# A minibinder against 8-oxo-dGTP diphosphatase

Target, 8-oxo-dGTP diphosphatase from Gammaproteobacteria: MIRLQVVAGILQKRTGEVLITERVDDGPFHGLWEFPGGKIRTDESIGDALARELFEEIGILPTATEHFIHLQHDYPDRQVEIDFFIVERWKNEPAGLEGQQMSWIDIAALDASMLLPANKPVIKALRQRYAGGAAGTNSYNPQQSGEINQP

Starting design, a 93-residue minibinder: MLGEVEIRNPDEKDPLTEEEEKEVEAFLKKLREEAEKSDDSPEEIMEKAAKAFARLMKRLKKRGILMVKDKDGKLVGMILADKDGKVLKMVLE

The two are predicted to dock like this:
């Protein structure tokens, strides 16, 4: 049984929207959306893997992250474990460097049918986290102007 | 500024061969040695590193990421270069 360790980033704007990217490969998930990320490599820390994958795919350096949820998803031929991080601050403007589309979307507008199967449980977790009007938990802090959460 | 540098090949379908890994290791050693001897600013060191890294990616015909860490192991920069020797993106903290 092949075991994969995956990391993914949930970039969140000060206004609360999160970034999803569209799969463009010809595989079974073509046209579905996901939080950007990828496999953690041998001898690679989870933090380095997150930074590398986000830089490769959308060109940003994460500078403030928080572990959010760990999910396990079983396929017939492999077991996938995904650690999702909320990315609160970053450097550079996100761009689809692999040709993928990007969308900033309200958490309330996320629909399970849009996402890869392994990403679908993240929707409920995000909604539960922010159900109490916690839009400010990831908000820009004007007293720390060295890093800016950008659109 | 530079304490550590690493190269990651993002295309898992085209991994480095053993010979290419040795070439990468030699490149990283030389890059660190040059950076240690240099009086250049961090920005100038990064520009030189980006050009050298892009030449390596072109020679290997691979897309790759150079990860740059300070002496404390903190990630302070990254450079993405393609197989044609073009720097696609870079960032310095």
């Amino acid at each position: 049984m092949i075991r994969l360790q995956v990391v993914a980033g949930i970039l969140q704007k000060r206004t609360g929207e999160v970034l999803i990217t569209e799969r463009v490969d010809d595989g079974p998930f073509h046209g579905l959306w996901e939080f950007p990320g990828g496999k953690i490599r041998t001898d690679e820390s989870i933090g380095d893997a997150l930074a590398r994958e986000l830089f490769e795919e959308i060109g940003i350096l994460p500078t403030a992250t928080e572990h959010f949820i760990h999910l396990q998803h079983d396929y017939p031929d492999r077991q996938v474990e995904i650690d999702f991080f909320i990315v609160e601050r970053w450097k550079n403007e996100p761009a689809g460097l692999e040709g993928q589309q990007m969308s900033w979307i309200d958490i309330a507008a996320l629909d399970a049918s849009m996402l890869l199967p392994a990403n679908k449980p993240v929707i409920k977790a995000l909604r539960q986290r922010y159900a109490g009007g916690a839009a400010g938990t990831n908000s820009y802090n004007p007293q720390q102007s060295g890093e800016i959460n950008q659109p | 500024m530079l304490g550590e540098v690493e190269i990651r090949n993002p295309d898992e379908k085209d991994p480095l061969t053993e010979e290419e890994e040795k070439e990468v290791e030699a490149f990283l050693k030389k890059l660190r040695e040059e950076a240690e001897k240099s009086d250049d600013s961090p920005e100038e060191i990064m520009e030189k590193a980006a050009k050298a890294f892009a030449r390596l990616m072109k020679r290997l015909k691979k897309r790759g990421i150079l990860m740059v860490k300070d002496k404390d192991g903190k990630l302070v920069g990254m450079i993405l270069a393609d197989k044609d020797g073009k720097v696609l993106k870079m960032v310095l903290e």

The site centered on a helical stretch of the target bearing Asp48, Ala51, Arg52, Phe55 and Glu56. Around it lay Leu61, Thr63 and Lys91 in strands, and loop residues including Arg41, Glu44, Asn92 and Leu97. The binder faced it with four strands and their loops.

Nothing was measured in a lab: the structures and the effect of each substitution were all computed. Each variant was made from the running best and compared with it.

## The strands around target Phe55

Engineered into the starting design, I79E loosened predicted binding. Binder Ile79, in strand 3, only grazed target Phe55, as did the glutamate, while binder Pro10 lost its backbone hydrogen bond to target Arg41. Glutamate suits a strand less well than isoleucine, so the cost may have lain in the binder's fold.

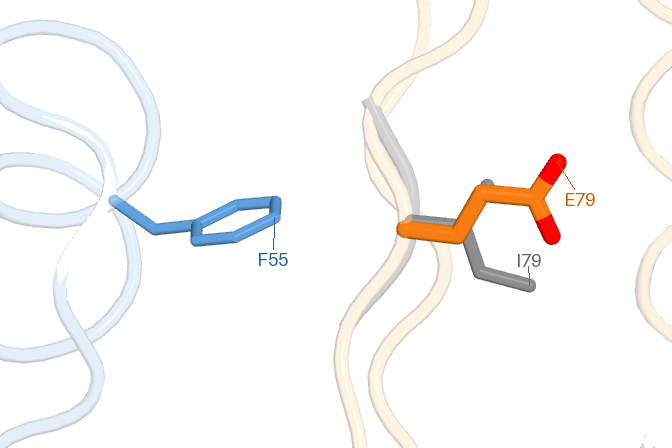
I79E beside target Phe55, with the old side chain gray, the new one orange and target residues blue. Throughout, dashed lines are the polar contacts of just the one model drawn; only those that persist from model to model count as bonds in the text.

The M90A variant brought neither gain nor loss in the model and was not kept. Methionine and alanine at this strand 4 position both just brushed target Phe55 and Asn92, suggesting that the long side chain added little. Elsewhere, binder Arg63 gained a salt bridge to target Glu56.

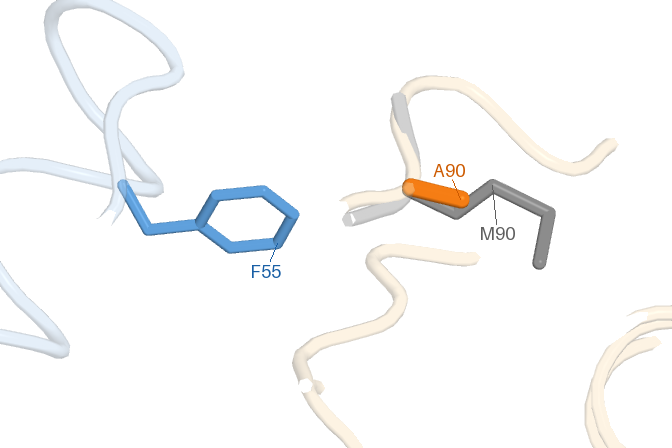
M90A near target Phe55.

V91I was predicted to leave the binder holding the target less tightly. Binder Val91, in strand 4, packed against target Phe55, Leu61 and Asn92. Isoleucine kept all three and reached target Lys91 too, but its extra carbon may have crowded a spot that valine already filled.

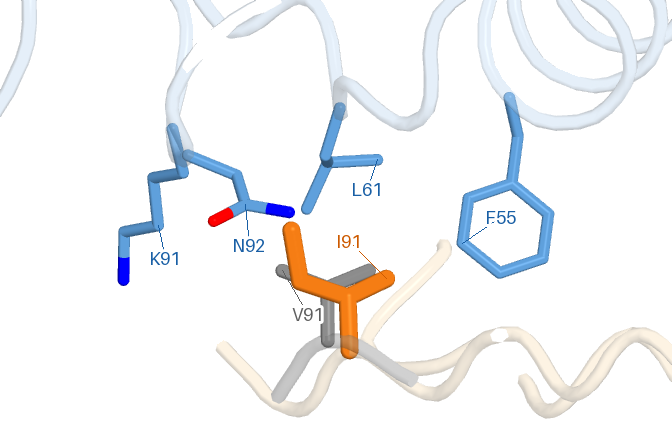
V91I with target Phe55, Leu61, Lys91 and Asn92.

The I65E variant bound far worse in the prediction. Binder Ile65, in strand 2, had rested against target Arg52, Phe55 and Glu56; with glutamate, no reliable arrangement of the complex emerged. A carboxylate was probably a poor partner for both the aromatic ring and the acidic Glu56.

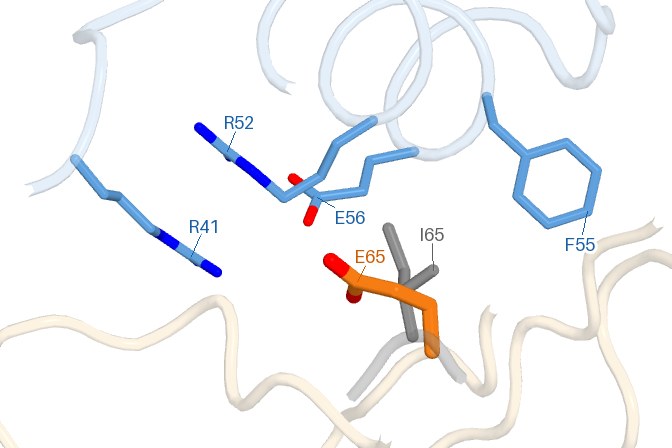
I65E with target Arg41, Arg52, Phe55 and Glu56.

## The binder's C-terminus and first strand

The model suggested that E93D raised affinity, and it became the running best. Binder Glu93, the terminal residue, had sat near the like charge of target Glu147. The shorter aspartate instead formed a salt bridge with target Lys91, although binder Ile65 lost contact with target Arg52. Trading repulsion for attraction plausibly helped in this design.

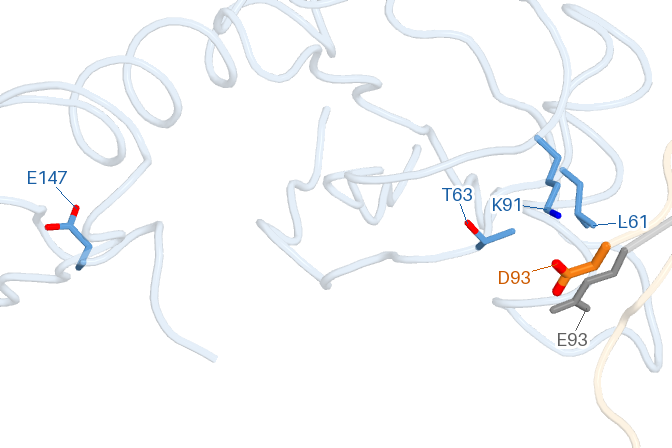
E93D with target Leu61, Thr63, Lys91 and Glu147.

Added to the running best, I7F tightened predicted binding and was carried forward. Neither side chain at this strand 1 position touched the target steadily. Binder Arg8 gained a salt bridge to target Glu44, while nearing the like-charged Arg52, and binder Asp93 packed against target Lys91. The Pro10 hydrogen bond and the packing of Ile65 on target Phe55 were lost. Any benefit was presumably indirect, perhaps through the setting of the strand.

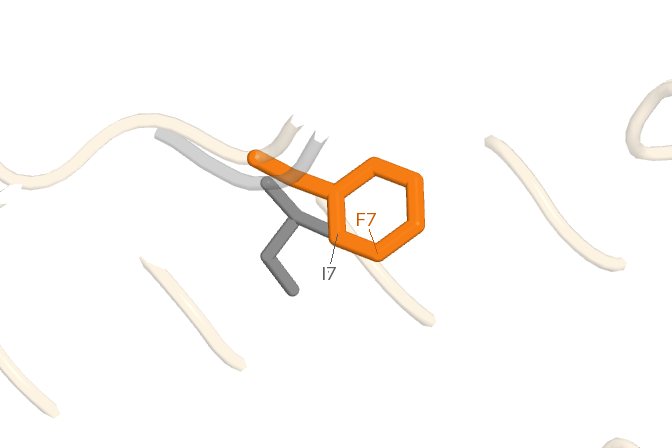
I7F, with no target residue close enough to be drawn.

## The face of the target helix

The L80F variant was dropped, with far poorer predicted binding. Binder Leu80, in strand 3, had packed against target Phe55, and with phenylalanine the model found no dependable placement. Both residues are hydrophobic, so the bulk and rigidity of the ring were the likelier problem.

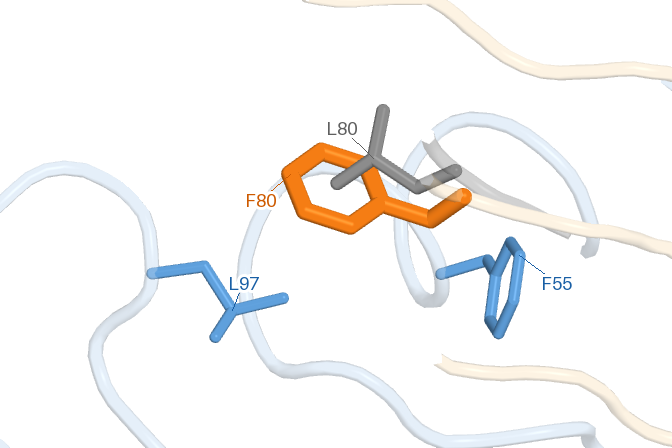
L80F with target Phe55 and Leu97.

By the prediction, M67R left the binder holding far less tightly. Binder Met67, in strand 2, had lain against target Asp48. Arginine might seem a natural partner for that acid, yet the complex could no longer be placed with confidence. Binder Arg8 and Lys69 already paired with Asp48, and target Arg52 was close, so another positive charge may have been unwelcome.

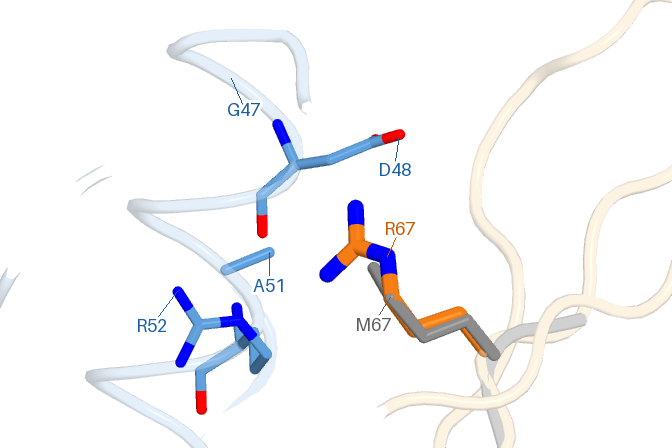
M67R laid onto the earlier design's pose, with target Gly47, Asp48, Ala51 and Arg52.

## Charged partners at the edges

The R8K variant was computed to bind far worse. Binder Arg8, in strand 1, formed salt bridges with target Glu44 and Asp48 and packed against Arg52 despite their like charges. Lysine kept the Glu44 bridge and the packing but lost Asp48. Arginine's broad, flat guanidinium group probably spanned the two acids in a way that a single amino group could not.

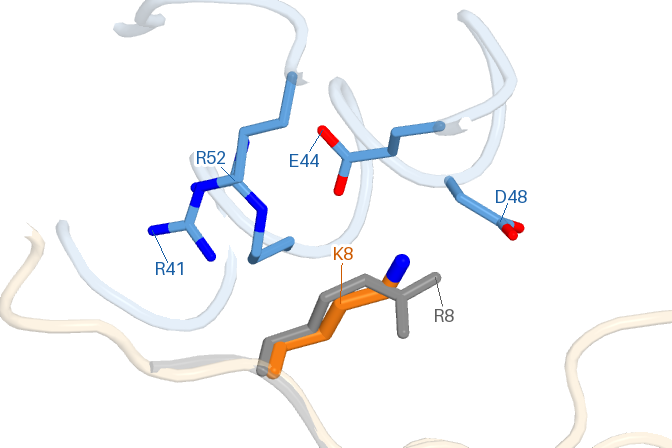
R8K with target Arg41, Glu44, Asp48 and Arg52.

The model put affinity lower after R63L. Binder Arg63, in a loop, had a salt bridge to target Glu56, whereas leucine made no lasting contact. Binder Glu12 also lost its bridge to target Arg41. Ile65 regained its packing on target Phe55, which apparently did not make up for the lost charge pairs.

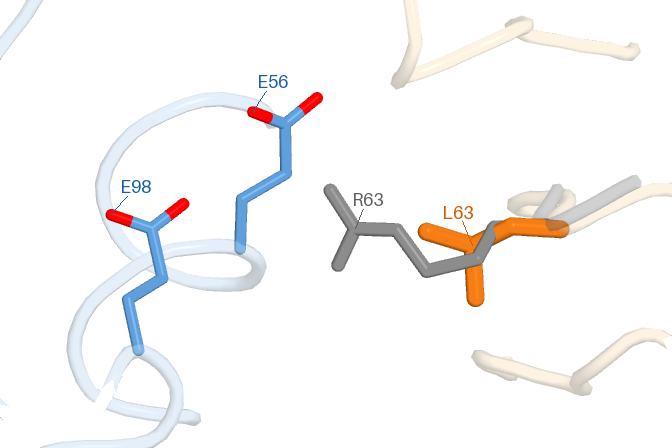
R63L with target Glu56 and Glu98.

Engineered into the running best, D93E preserved predicted binding, and Asp93 stayed. The restored glutamate gave up the salt bridge and packing with target Lys91 and leaned on Thr63 instead. The earlier advantage of aspartate thus did not recur with Phe7 present, so that bridge was probably not essential.

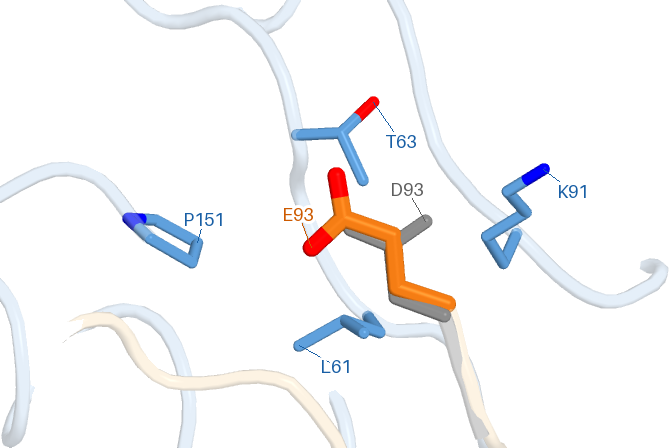
D93E with target Leu61, Thr63, Lys91 and Pro151.

The P10L variant improved predicted binding and became the running best. Proline and leucine, in the loop after strand 1, both packed against target Glu56. Binder Ile65 recovered its contact with target Phe55, while binder Lys89 lost its contact with target Gly59. Removing proline's backbone constraint may have let the loop settle, though the contacts gave no clear explanation.

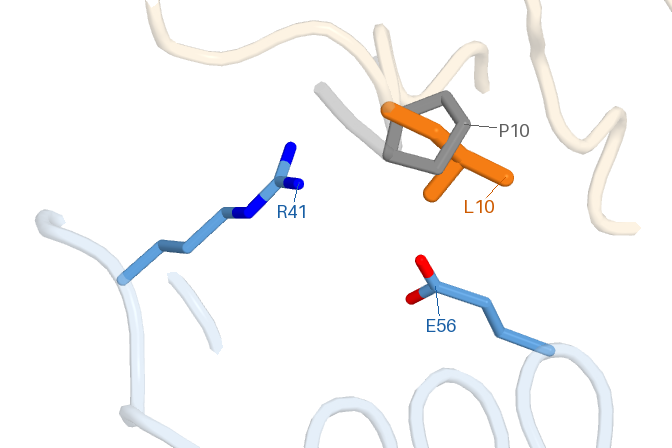
P10L with target Arg41 and Glu56.

## The central strands

M78G was expected to leave binding far weaker. Binder Met78, in strand 3, covered the hydrophobic patch of target Ala51, Phe55 and Leu61, whereas glycine scarcely reached Phe55. Binder Leu75 picked up Ala51, but Arg8 and Met67 lost target Asp48, and Asn9 lost its backbone hydrogen bond to target Arg41. Emptying this central position seemed to unsettle the wider interface.

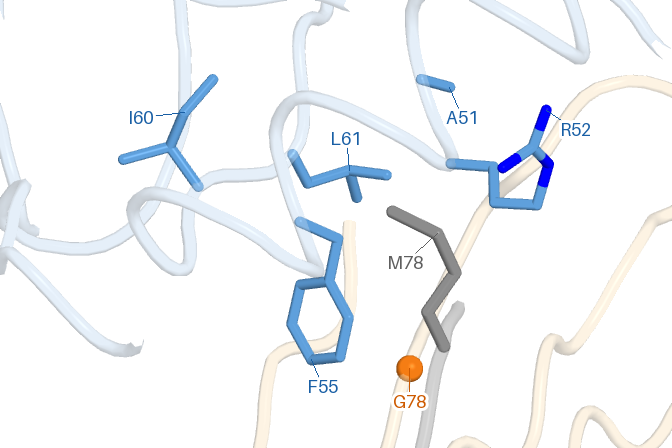
M78G with target Ala51, Arg52, Phe55, Ile60 and Leu61.

The M67K variant bound far worse in the model. Lysine replaced methionine's packing on target Asp48 with a salt bridge, but binder Arg8 and Lys69 both lost their own bridges to that residue. Some new packing elsewhere and relief of the repulsion between binder Glu6 and Asp48 did not compensate. As with arginine, a positive charge here probably competed with existing partners.

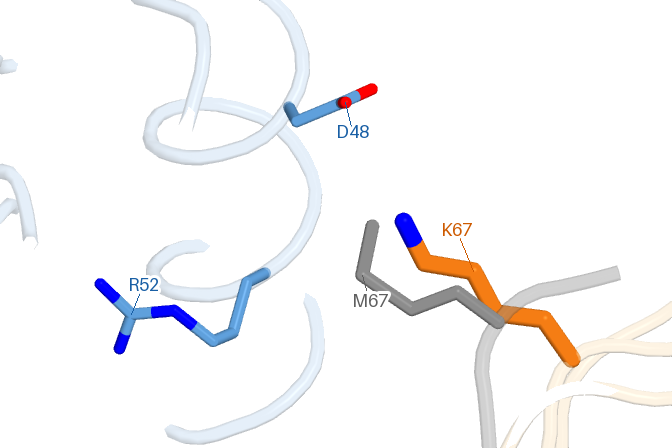
M67K with target Asp48 and Arg52.

The model suggested that M78S left affinity far lower. Serine still touched target Phe55 and Leu61 but lost Ala51, and the binder shifted on the target. Binder Leu88 and Met90 moved against Phe55, while Arg8 and Met67 lost target Asp48 and Ile65 lost target Glu56. Like glycine, serine was probably too small to fill the space that methionine had occupied.

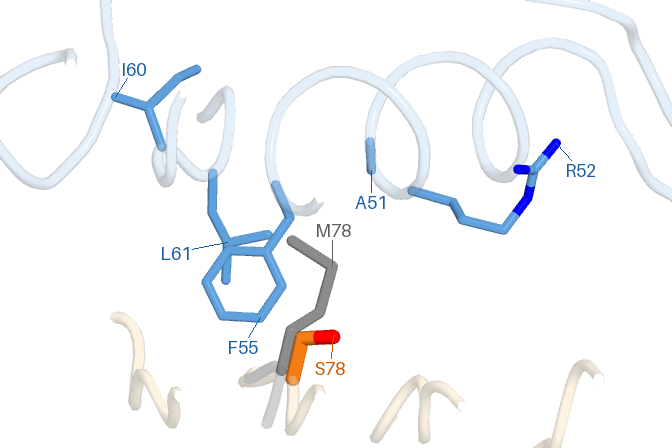
M78S with target Ala51, Arg52, Phe55, Ile60 and Leu61.

## The binder's N-terminus

Introduced into the running best, G3I left predicted binding about the same and was not kept. Neither residue at this strand 1 position made sustained contact with the target, which fitted the neutral result. Elsewhere, binder Lys89 regained its packing on target Gly59.

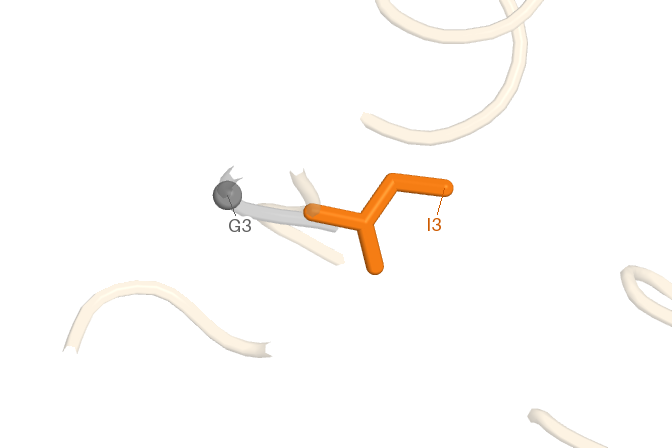
G3I, with no target residue near enough to be drawn.

## What the target asked of a binder

The overall best design carried I7F, P10L and E93D. Its predicted binding was far better than that of the start, and its interface was modelled with confidence.

Final design: MLGEVEFRNLDEKDPLTEEEEKEVEAFLKKLREEAEKSDDSPEEIMEKAAKAFARLMKRLKKRGILMVKDKDGKLVGMILADKDGKVLKMVLD

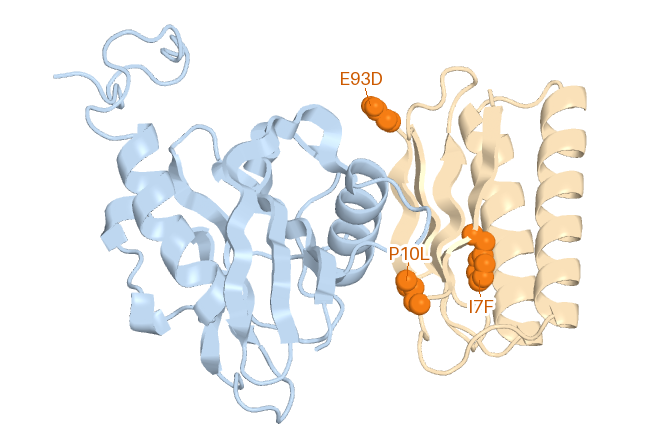
The whole final complex, with the target pale blue, the binder pale orange and side chains that differ from the start as orange spheres.

The predictions favored a closely fitted hydrophobic surface over target Phe55, Ala51 and Leu61. On the binder, that meant a long nonpolar side chain at 78, isoleucine at 65, leucine at 80 and valine at 91. Shrinking 78, charging 65 and enlarging 80 or 91 were all disfavored, as was glutamate at 79.

Around that center, the predictions favored binder Arg8 spanning target Glu44 and Asp48, and binder Arg63 pairing with target Glu56. Binder position 67 did best as uncharged methionine, with both basic replacements faring far worse despite the neighboring acid. Phe7 and Leu10 were preferred for less certain reasons, aspartate at 93 helped in only one background, and positions 3 and 90 tolerated the changes tried.